Mutations in a nanobody designed against a Mucilaginibacter response regulator

The binder, a nanobody (VHH), covers a patch of helices and adjoining loops on a response regulator from Mucilaginibacter. This surface mixes aromatic and aliphatic side chains with polar and acidic ones. All structures and binding outcomes described here are computed, and none comes from an experiment.

Target sequence, possibly a single domain of the protein: MTKTMFKKILVVEDDRKTLSSLYTLLMQHGYEVQTLTEAEYIFQEVTAFNPHLILLGALSHGSNGAMICAALKSAPLTSKIPVISVLGSKQSLVKLYENADCSPDDFIMKPINAQVLLNKIEYRFIAN

Starting nanobody sequence: EVQLVESGGGLVQAGGSLRLSCVASGIDISKHVLAWYRQPPGNERDWVATIWRSLLLYADSVKGRFTVSRDNAKNTLYLQMNSLEPEDTATYYCWDLNTGIWGQGTLVTVSS

Structure prediction before any mutation:
Amino acid sequence: MTKTMFKKILVVEDDRKTLSSLYTLLMQHGYEVQTLTEAEYIFQEVTAFNPHLILLGALSHGSNGAMICAALKSAPLTSKIPVISVLGSKQSLVKLYENADCSPDDFIMKPINAQVLLNKIEYRFIAN
Amino acid sequence: EVQLVESGGGLVQAGGSLRLSCVASGIDISKHVLAWYRQPPGNERDWVATIWRSLLLYADSVKGRFTVSRDNAKNTLYLQMNSLEPEDTATYYCWDLNTGIWGQGTLVTVSS
Repeated sequence: MTKTMFKKILVVEDDRKTLSSLYTLLMQHGYEVQTLTEAEYIFQEVTAFNPHLILLGALSHGSNGAMICAALKSAPLTSKIPVISVLGSKQSLVKLYENADCSPDDFIMKPINAQVLLNKIEYRFIAN
Repeated sequence: EVQLVESGGGLVQAGGSLRLSCVASGIDISKHVLAWYRQPPGNERDWVATIWRSLLLYADSVKGRFTVSRDNAKNTLYLQMNSLEPEDTATYYCWDLNTGIWGQGTLVTVSS
């Protein structure tokens, strides 16, 4: 089944092994993918690449990741881009909701199940 | 109606400091994602720093030397540049992500 080559995904993840696996998976399913290991560069990458969806792996640390998600949702040019947070623990999920300004569109827990991830991505392209 | 005006650029020797200002009108900078970019001669614009509320982000090339800040009462964004190097020579622009508006730029020249 055709996954359109026009859907663009930005993957933000500082673990290079995880990043490489996500890149390969998404490219094999027909997405155009850009990767970013340093979340600090997300705003210029988003404006240069114009992704249709962001996988945000750095959010789980309760650091700049949650604030980055909130900042993306605060600006009209980026607020409509779906954000799926990749979380390493249930405690990261709790901290995400306690730090109230971040509202990602969905999340997925590590270890990442490929089919679950693909289903979540496809849902966002249909629903949004 | 939205306008960003940079100032404070000039000629400075390596190791020196400058503070750039970006005065905004038509927006409330306390509610926007704001950034500094720079364009070295003959090159494309490069991201320098971003500020939103308490979120401060810096490019690797300027970490520890540059500080972005703002004064909400004056509706002004600042870039404090210390330990300047010749490679910092560029036209510096402020940018408002929320509106997509750029300032006109201020030239910084760092001599050896």

Residues are numbered sequentially along each chain, without an antibody numbering scheme. Each design adds a nanobody mutation to the incumbent, the best design up to that point, and is compared with it.

Design 1. S54I is expected to reduce affinity. In CDR2, S54 only grazes target M67, and with isoleucine the complex can no longer be placed with confidence. A small polar residue may suit this part of the loop better than a branched hydrophobic one, although so faint a contact explains little.

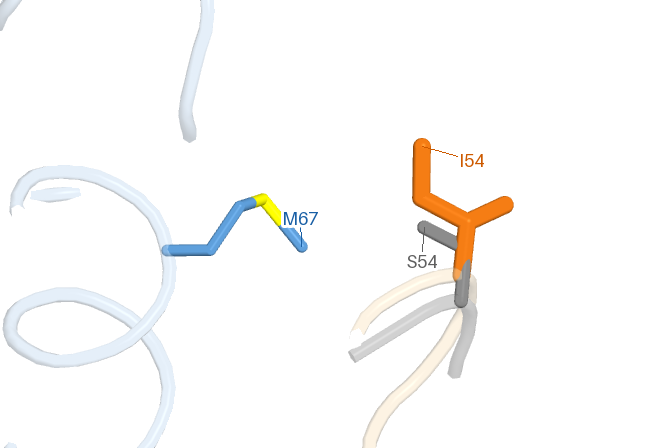
Nanobody mutation S54I beside target M67, with the old side chain in gray, the new one in orange and target residues in blue. Only one of the repeated predictions is pictured each time, with dashes for its possible hydrogen bonds; some don't hold up in repeat predictions, and the text doesn't count them.

Design 2. With L55H, the modelled interaction gets weaker. L55 of CDR2 rests against N64, M67 and I68 on a target helix, whereas the histidine variant has no reliable binding geometry. A polar ring is probably a poor substitute for leucine against the nonpolar side chains of M67 and I68.

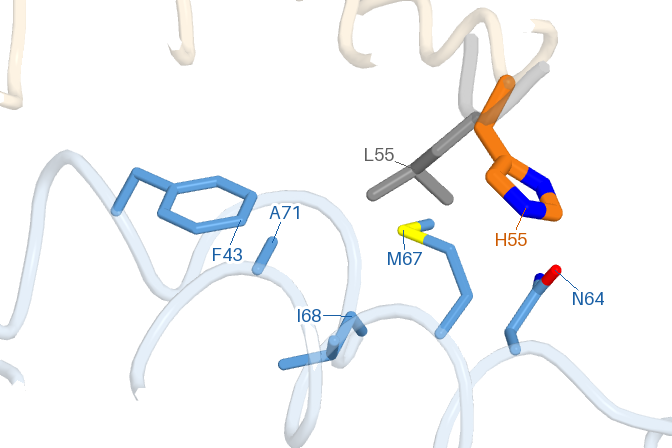
L55H with target F43, N64, M67, I68 and A71.

Design 3. V33F ranks lower than the incumbent. V33, in CDR1, lies against target F43 and A71, and phenylalanine leaves the docking uncertain. Both side chains are hydrophobic, so the likely difficulty is fitting a large, rigid ring into this space.

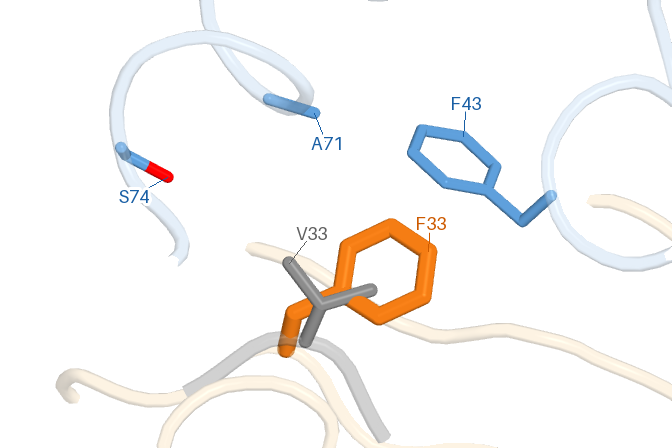
V33F with target F43, A71 and S74.

Design 4. A59V is expected to enhance affinity, and the variant becomes the incumbent. This CDR2 position touches target Y41 before and after the mutation, and valine may offer the ring more nonpolar surface. Elsewhere, the backbone hydrogen bond from nanobody D60 to Y41 disappears, as does the contact of nanobody L97 with target T78, so the contacts do not fully account for the gain.

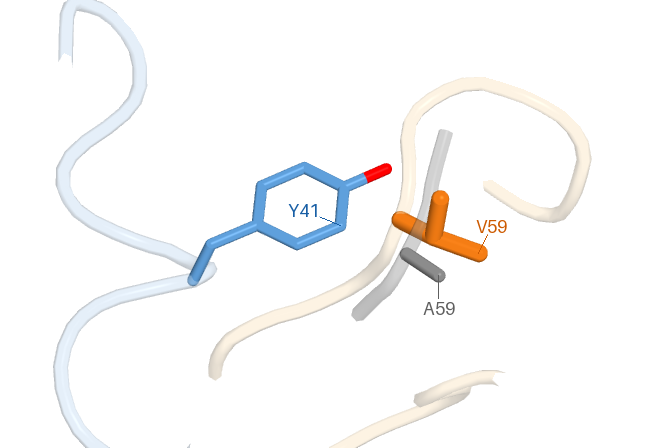
A59V beside target Y41.

Design 5. L97I weakens the modelled interaction. L97 in CDR3 meets both F43 and A75 of the target, while isoleucine retains only F43. The two side chains are isomers, which suggests that shape matters: isoleucine branches nearer the backbone and seems less able to span the site.

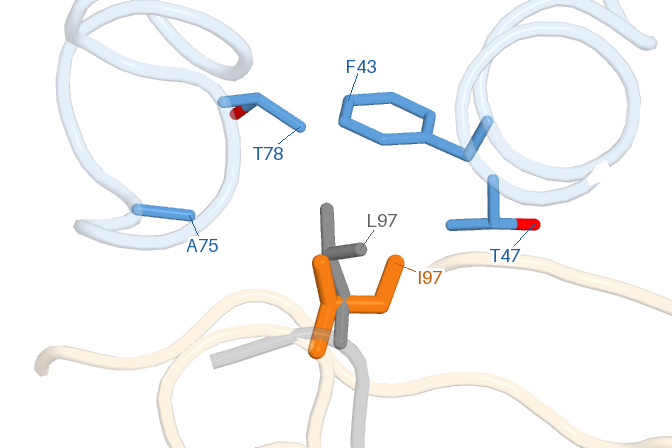
L97I with target F43, T47, A75 and T78.

Design 6. V59I leaves predicted affinity about the same. Isoleucine contacts target Y41 just as valine does, and its extra carbon apparently adds nothing useful. The incumbent keeps V59.

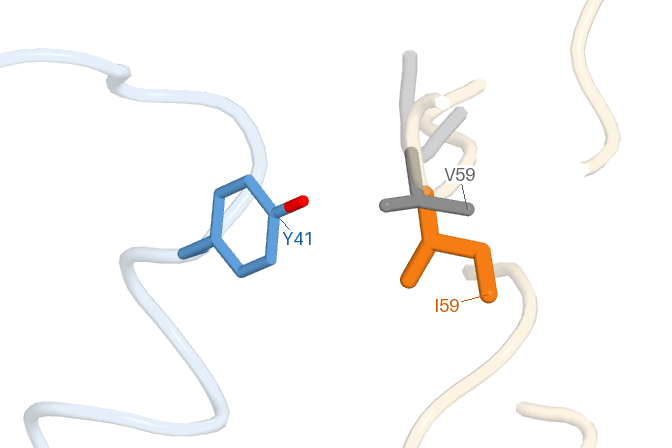
V59I beside target Y41.

Design 7. L57N ranks far lower. L57 of CDR2 sits against target E40 and F43, and no dependable arrangement of the complex emerges with asparagine. The replacement is similar in size but ends in a polar amide, so the loss probably reflects a need for nonpolar packing against the F43 ring.

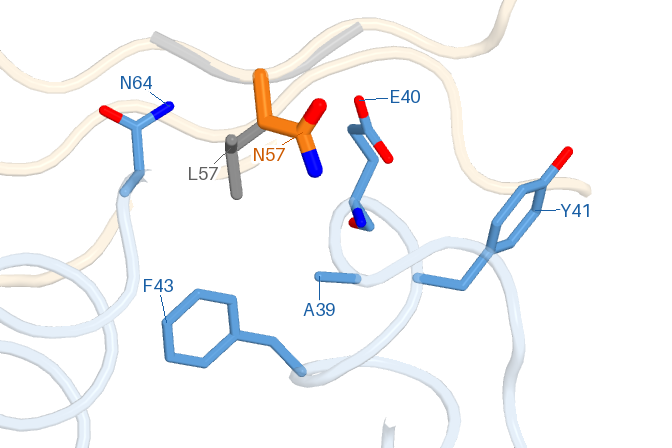
L57N, overlaid on the earlier design's pose, with target A39, E40, Y41, F43 and N64.

Design 8. W52I is expected to reduce affinity sharply. W52 of CDR2 spreads across target M67, A70, A71 and S74 and makes a hydrogen bond to S74. With isoleucine, the nanobody's position becomes uncertain. Isoleucine has neither the broad face of the indole nor a side-chain hydrogen-bond donor, and either loss could contribute.

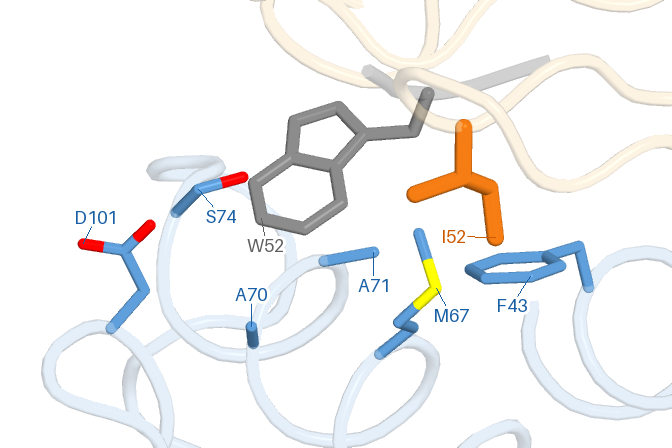
W52I with target F43, M67, A70, A71, S74 and D101.

Design 9. The modelled interaction gets much weaker with L97S. The leucine's contacts with target F43 and A75 give way to a complex that cannot be modelled confidently. Serine is short and polar, and presumably leaves uncovered the hydrophobic surface that even isoleucine partly reaches.

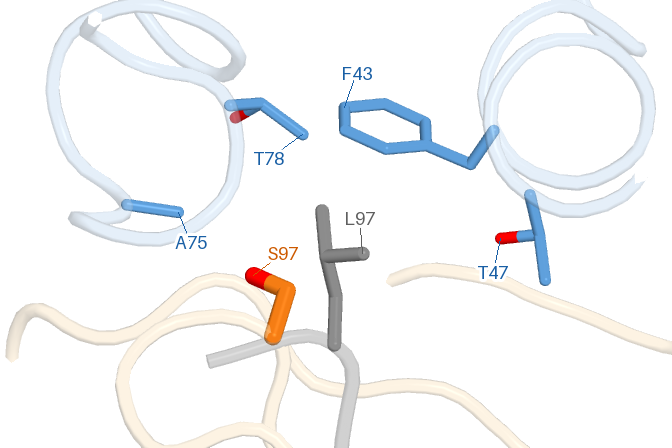
L97S with target F43, T47, A75 and T78.

Design 10. Y58D ranks about level with the incumbent and is not retained. Tyrosine and aspartate at this CDR2 position both make only marginal contact with target E40. The salt bridge between nanobody K63 and E40 is lost without an evident net cost, which suggests that it contributes little.

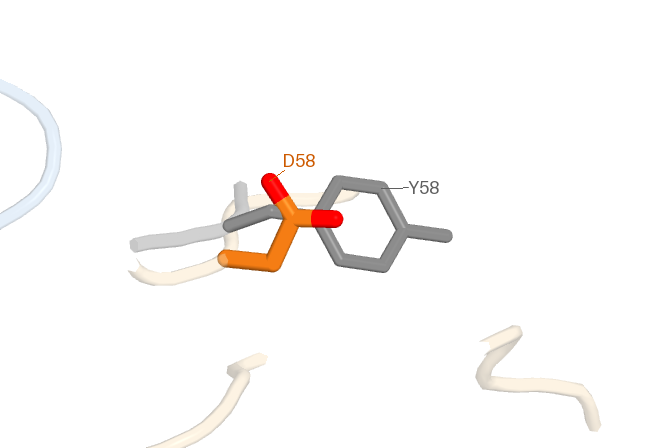
Y58D, with no target residue near enough to be drawn.

Design 11. A large fall in affinity is predicted for N98L. N98 in CDR3 lies against A75 and P76 in a target loop, and the leucine variant finds no convincing pose. Although these neighbours are nonpolar, the compact, polar amide may better suit the loop's exposed backbone or the conformation of CDR3.

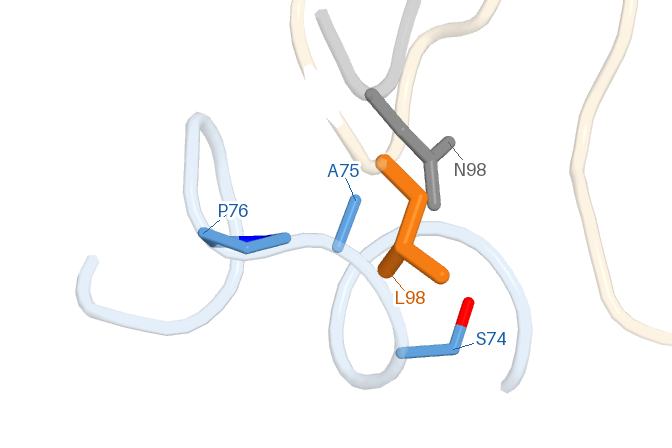
N98L with target S74, A75 and P76.

Design 12. R53K makes little difference to the modelled interaction, and R53 stays. The CDR2 arginine forms a salt bridge with target D101, whereas lysine keeps the positive charge but has no persistent target contact. This ion pair therefore appears dispensable, perhaps because water competes for the charged groups.

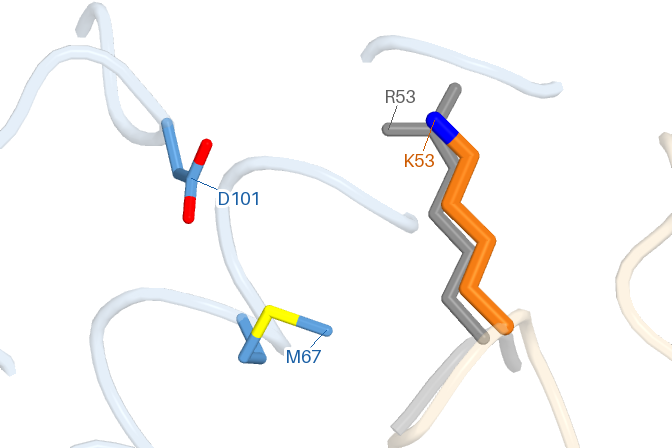
R53K with target M67 and D101.

Design 13. Y58L ranks lower. Like tyrosine, leucine merely brushes target E40, so the contacts do not explain the decline. Since aspartate is tolerated here, a need for the aromatic ring is unlikely, though the position may prefer a side chain with a polar group.

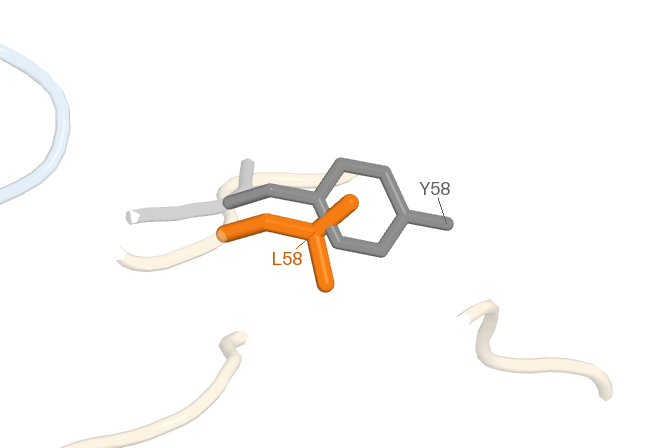
Y58L, with no target residue within drawing range.

Design 14. N98F is expected to lower affinity. Phenylalanine keeps the asparagine's contacts with target A75 and P76 and adds S74, but nanobody W52 loses its hydrogen bond to S74. The ring may disturb that neighbouring interaction. Both hydrophobic replacements at position 98 thus fare worse than asparagine, although the larger one costs less, so bulk alone is an unlikely cause.

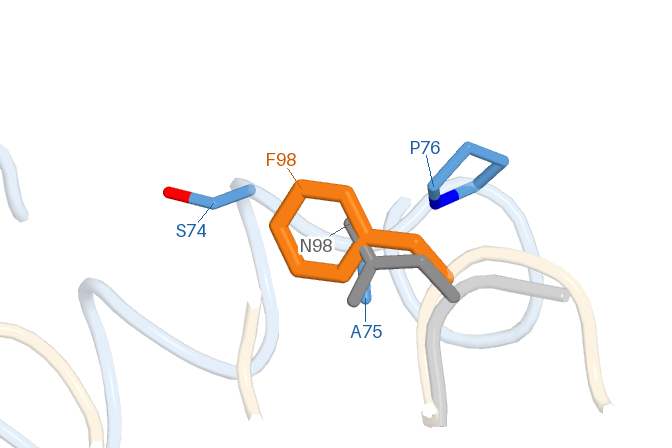
N98F with target S74, A75 and P76.

Design 15. With L55F, the modelled interaction is far weaker. Leucine fits against target N64, M67 and I68, but phenylalanine yields no trustworthy placement. Taken with L55H, this suggests that the site favors leucine's flexible aliphatic shape over a flat ring, whether polar or nonpolar.

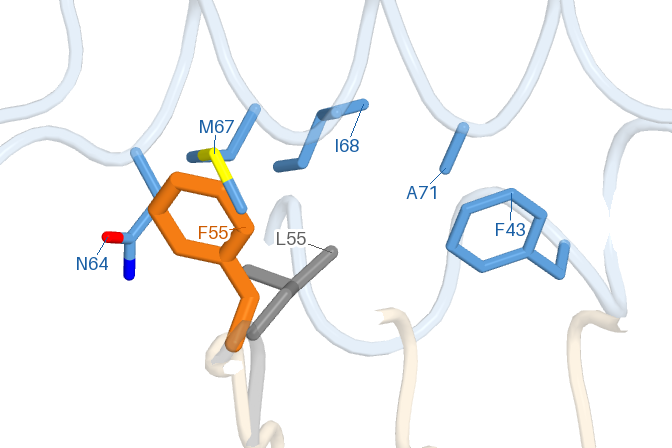
L55F, overlaid on the earlier design's pose, with target F43, N64, M67, I68 and A71.

Design 16. L97F strengthens the modelled interaction and joins A59V in the incumbent. Phenylalanine preserves the leucine's contacts with target F43 and A75 and also reaches T78. The ring plausibly fills a hydrophobic site that leucine covers less fully, and isoleucine and serine less still. The gain comes even though nanobody V59 parts from target Y41, nanobody N98 from target P76, and nanobody K63 from its salt-bridge partner, target E40.

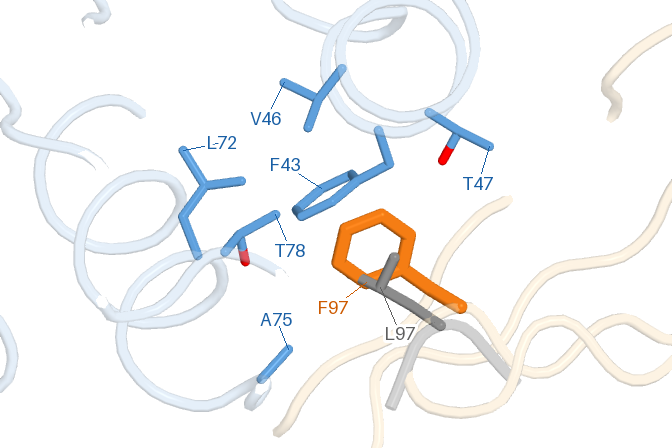
L97F with target F43, V46, T47, L72, A75 and T78.

Design 17. V33I ranks higher and is carried forward. In the incumbent, V33 touches only target F43, while isoleucine keeps that contact and regains the one with A71 seen in the starting design. One extra carbon appears to close a small gap at a position where the much larger phenylalanine is unfavorable.

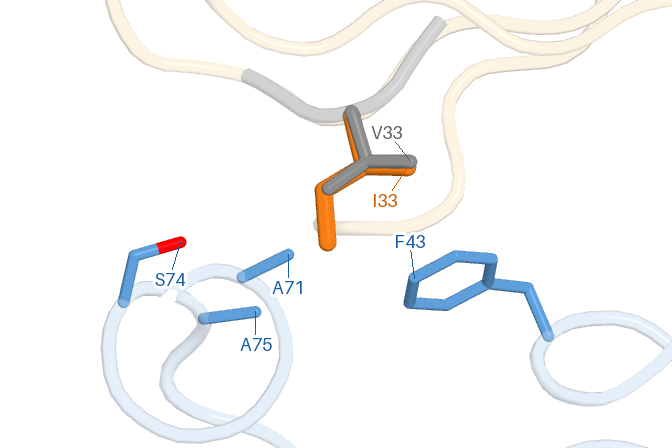
V33I with target F43, A71, S74 and A75.

The best design overall is V33I/A59V/L97F. It ranks far above the starting nanobody, and its interface is predicted with confidence.

Final nanobody sequence: EVQLVESGGGLVQAGGSLRLSCVASGIDISKHILAWYRQPPGNERDWVATIWRSLLLYVDSVKGRFTVSRDNAKNTLYLQMNSLEPEDTATYYCWDFNTGIWGQGTLVTVSS

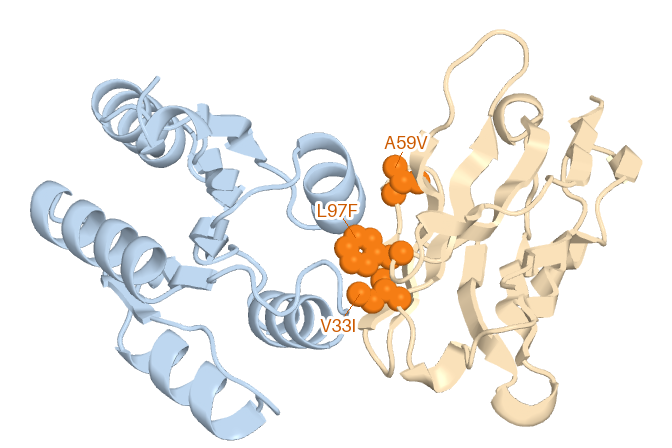
The final complex, with the target in pale blue, the nanobody in pale orange and the side chains that differ from the start as orange spheres.

For this target, the predictions favor closely fitted hydrophobic side chains around F43 and along the surface from M67 to T78. On the nanobody, that means isoleucine at 33 against target F43 and A71, phenylalanine at 97 against F43, A75 and T78, and leucine at 57 against E40 and F43. It also means leucine at 55 against N64, M67 and I68, and tryptophan at 52 lying along the same helix with a hydrogen bond to S74. Nanobody W47, T50 and W95 also contact the target, but their preferences are untested.

Around this core, the predictions favor keeping the nanobody's polar S54 and N98. Valine or isoleucine suits position 59, although V59 no longer touches target Y41 in the final model. The salt bridges to target D101 and E40 seem to matter less than the packing. The changes to avoid are rings at 33 or 55, polar side chains such as asparagine at 57 or serine at 97, isoleucine at 52 or 97, and the hydrophobic substitutions tried at 54, 58 and 98. Added hydrophobic bulk is expected to help only where its shape matches the space available.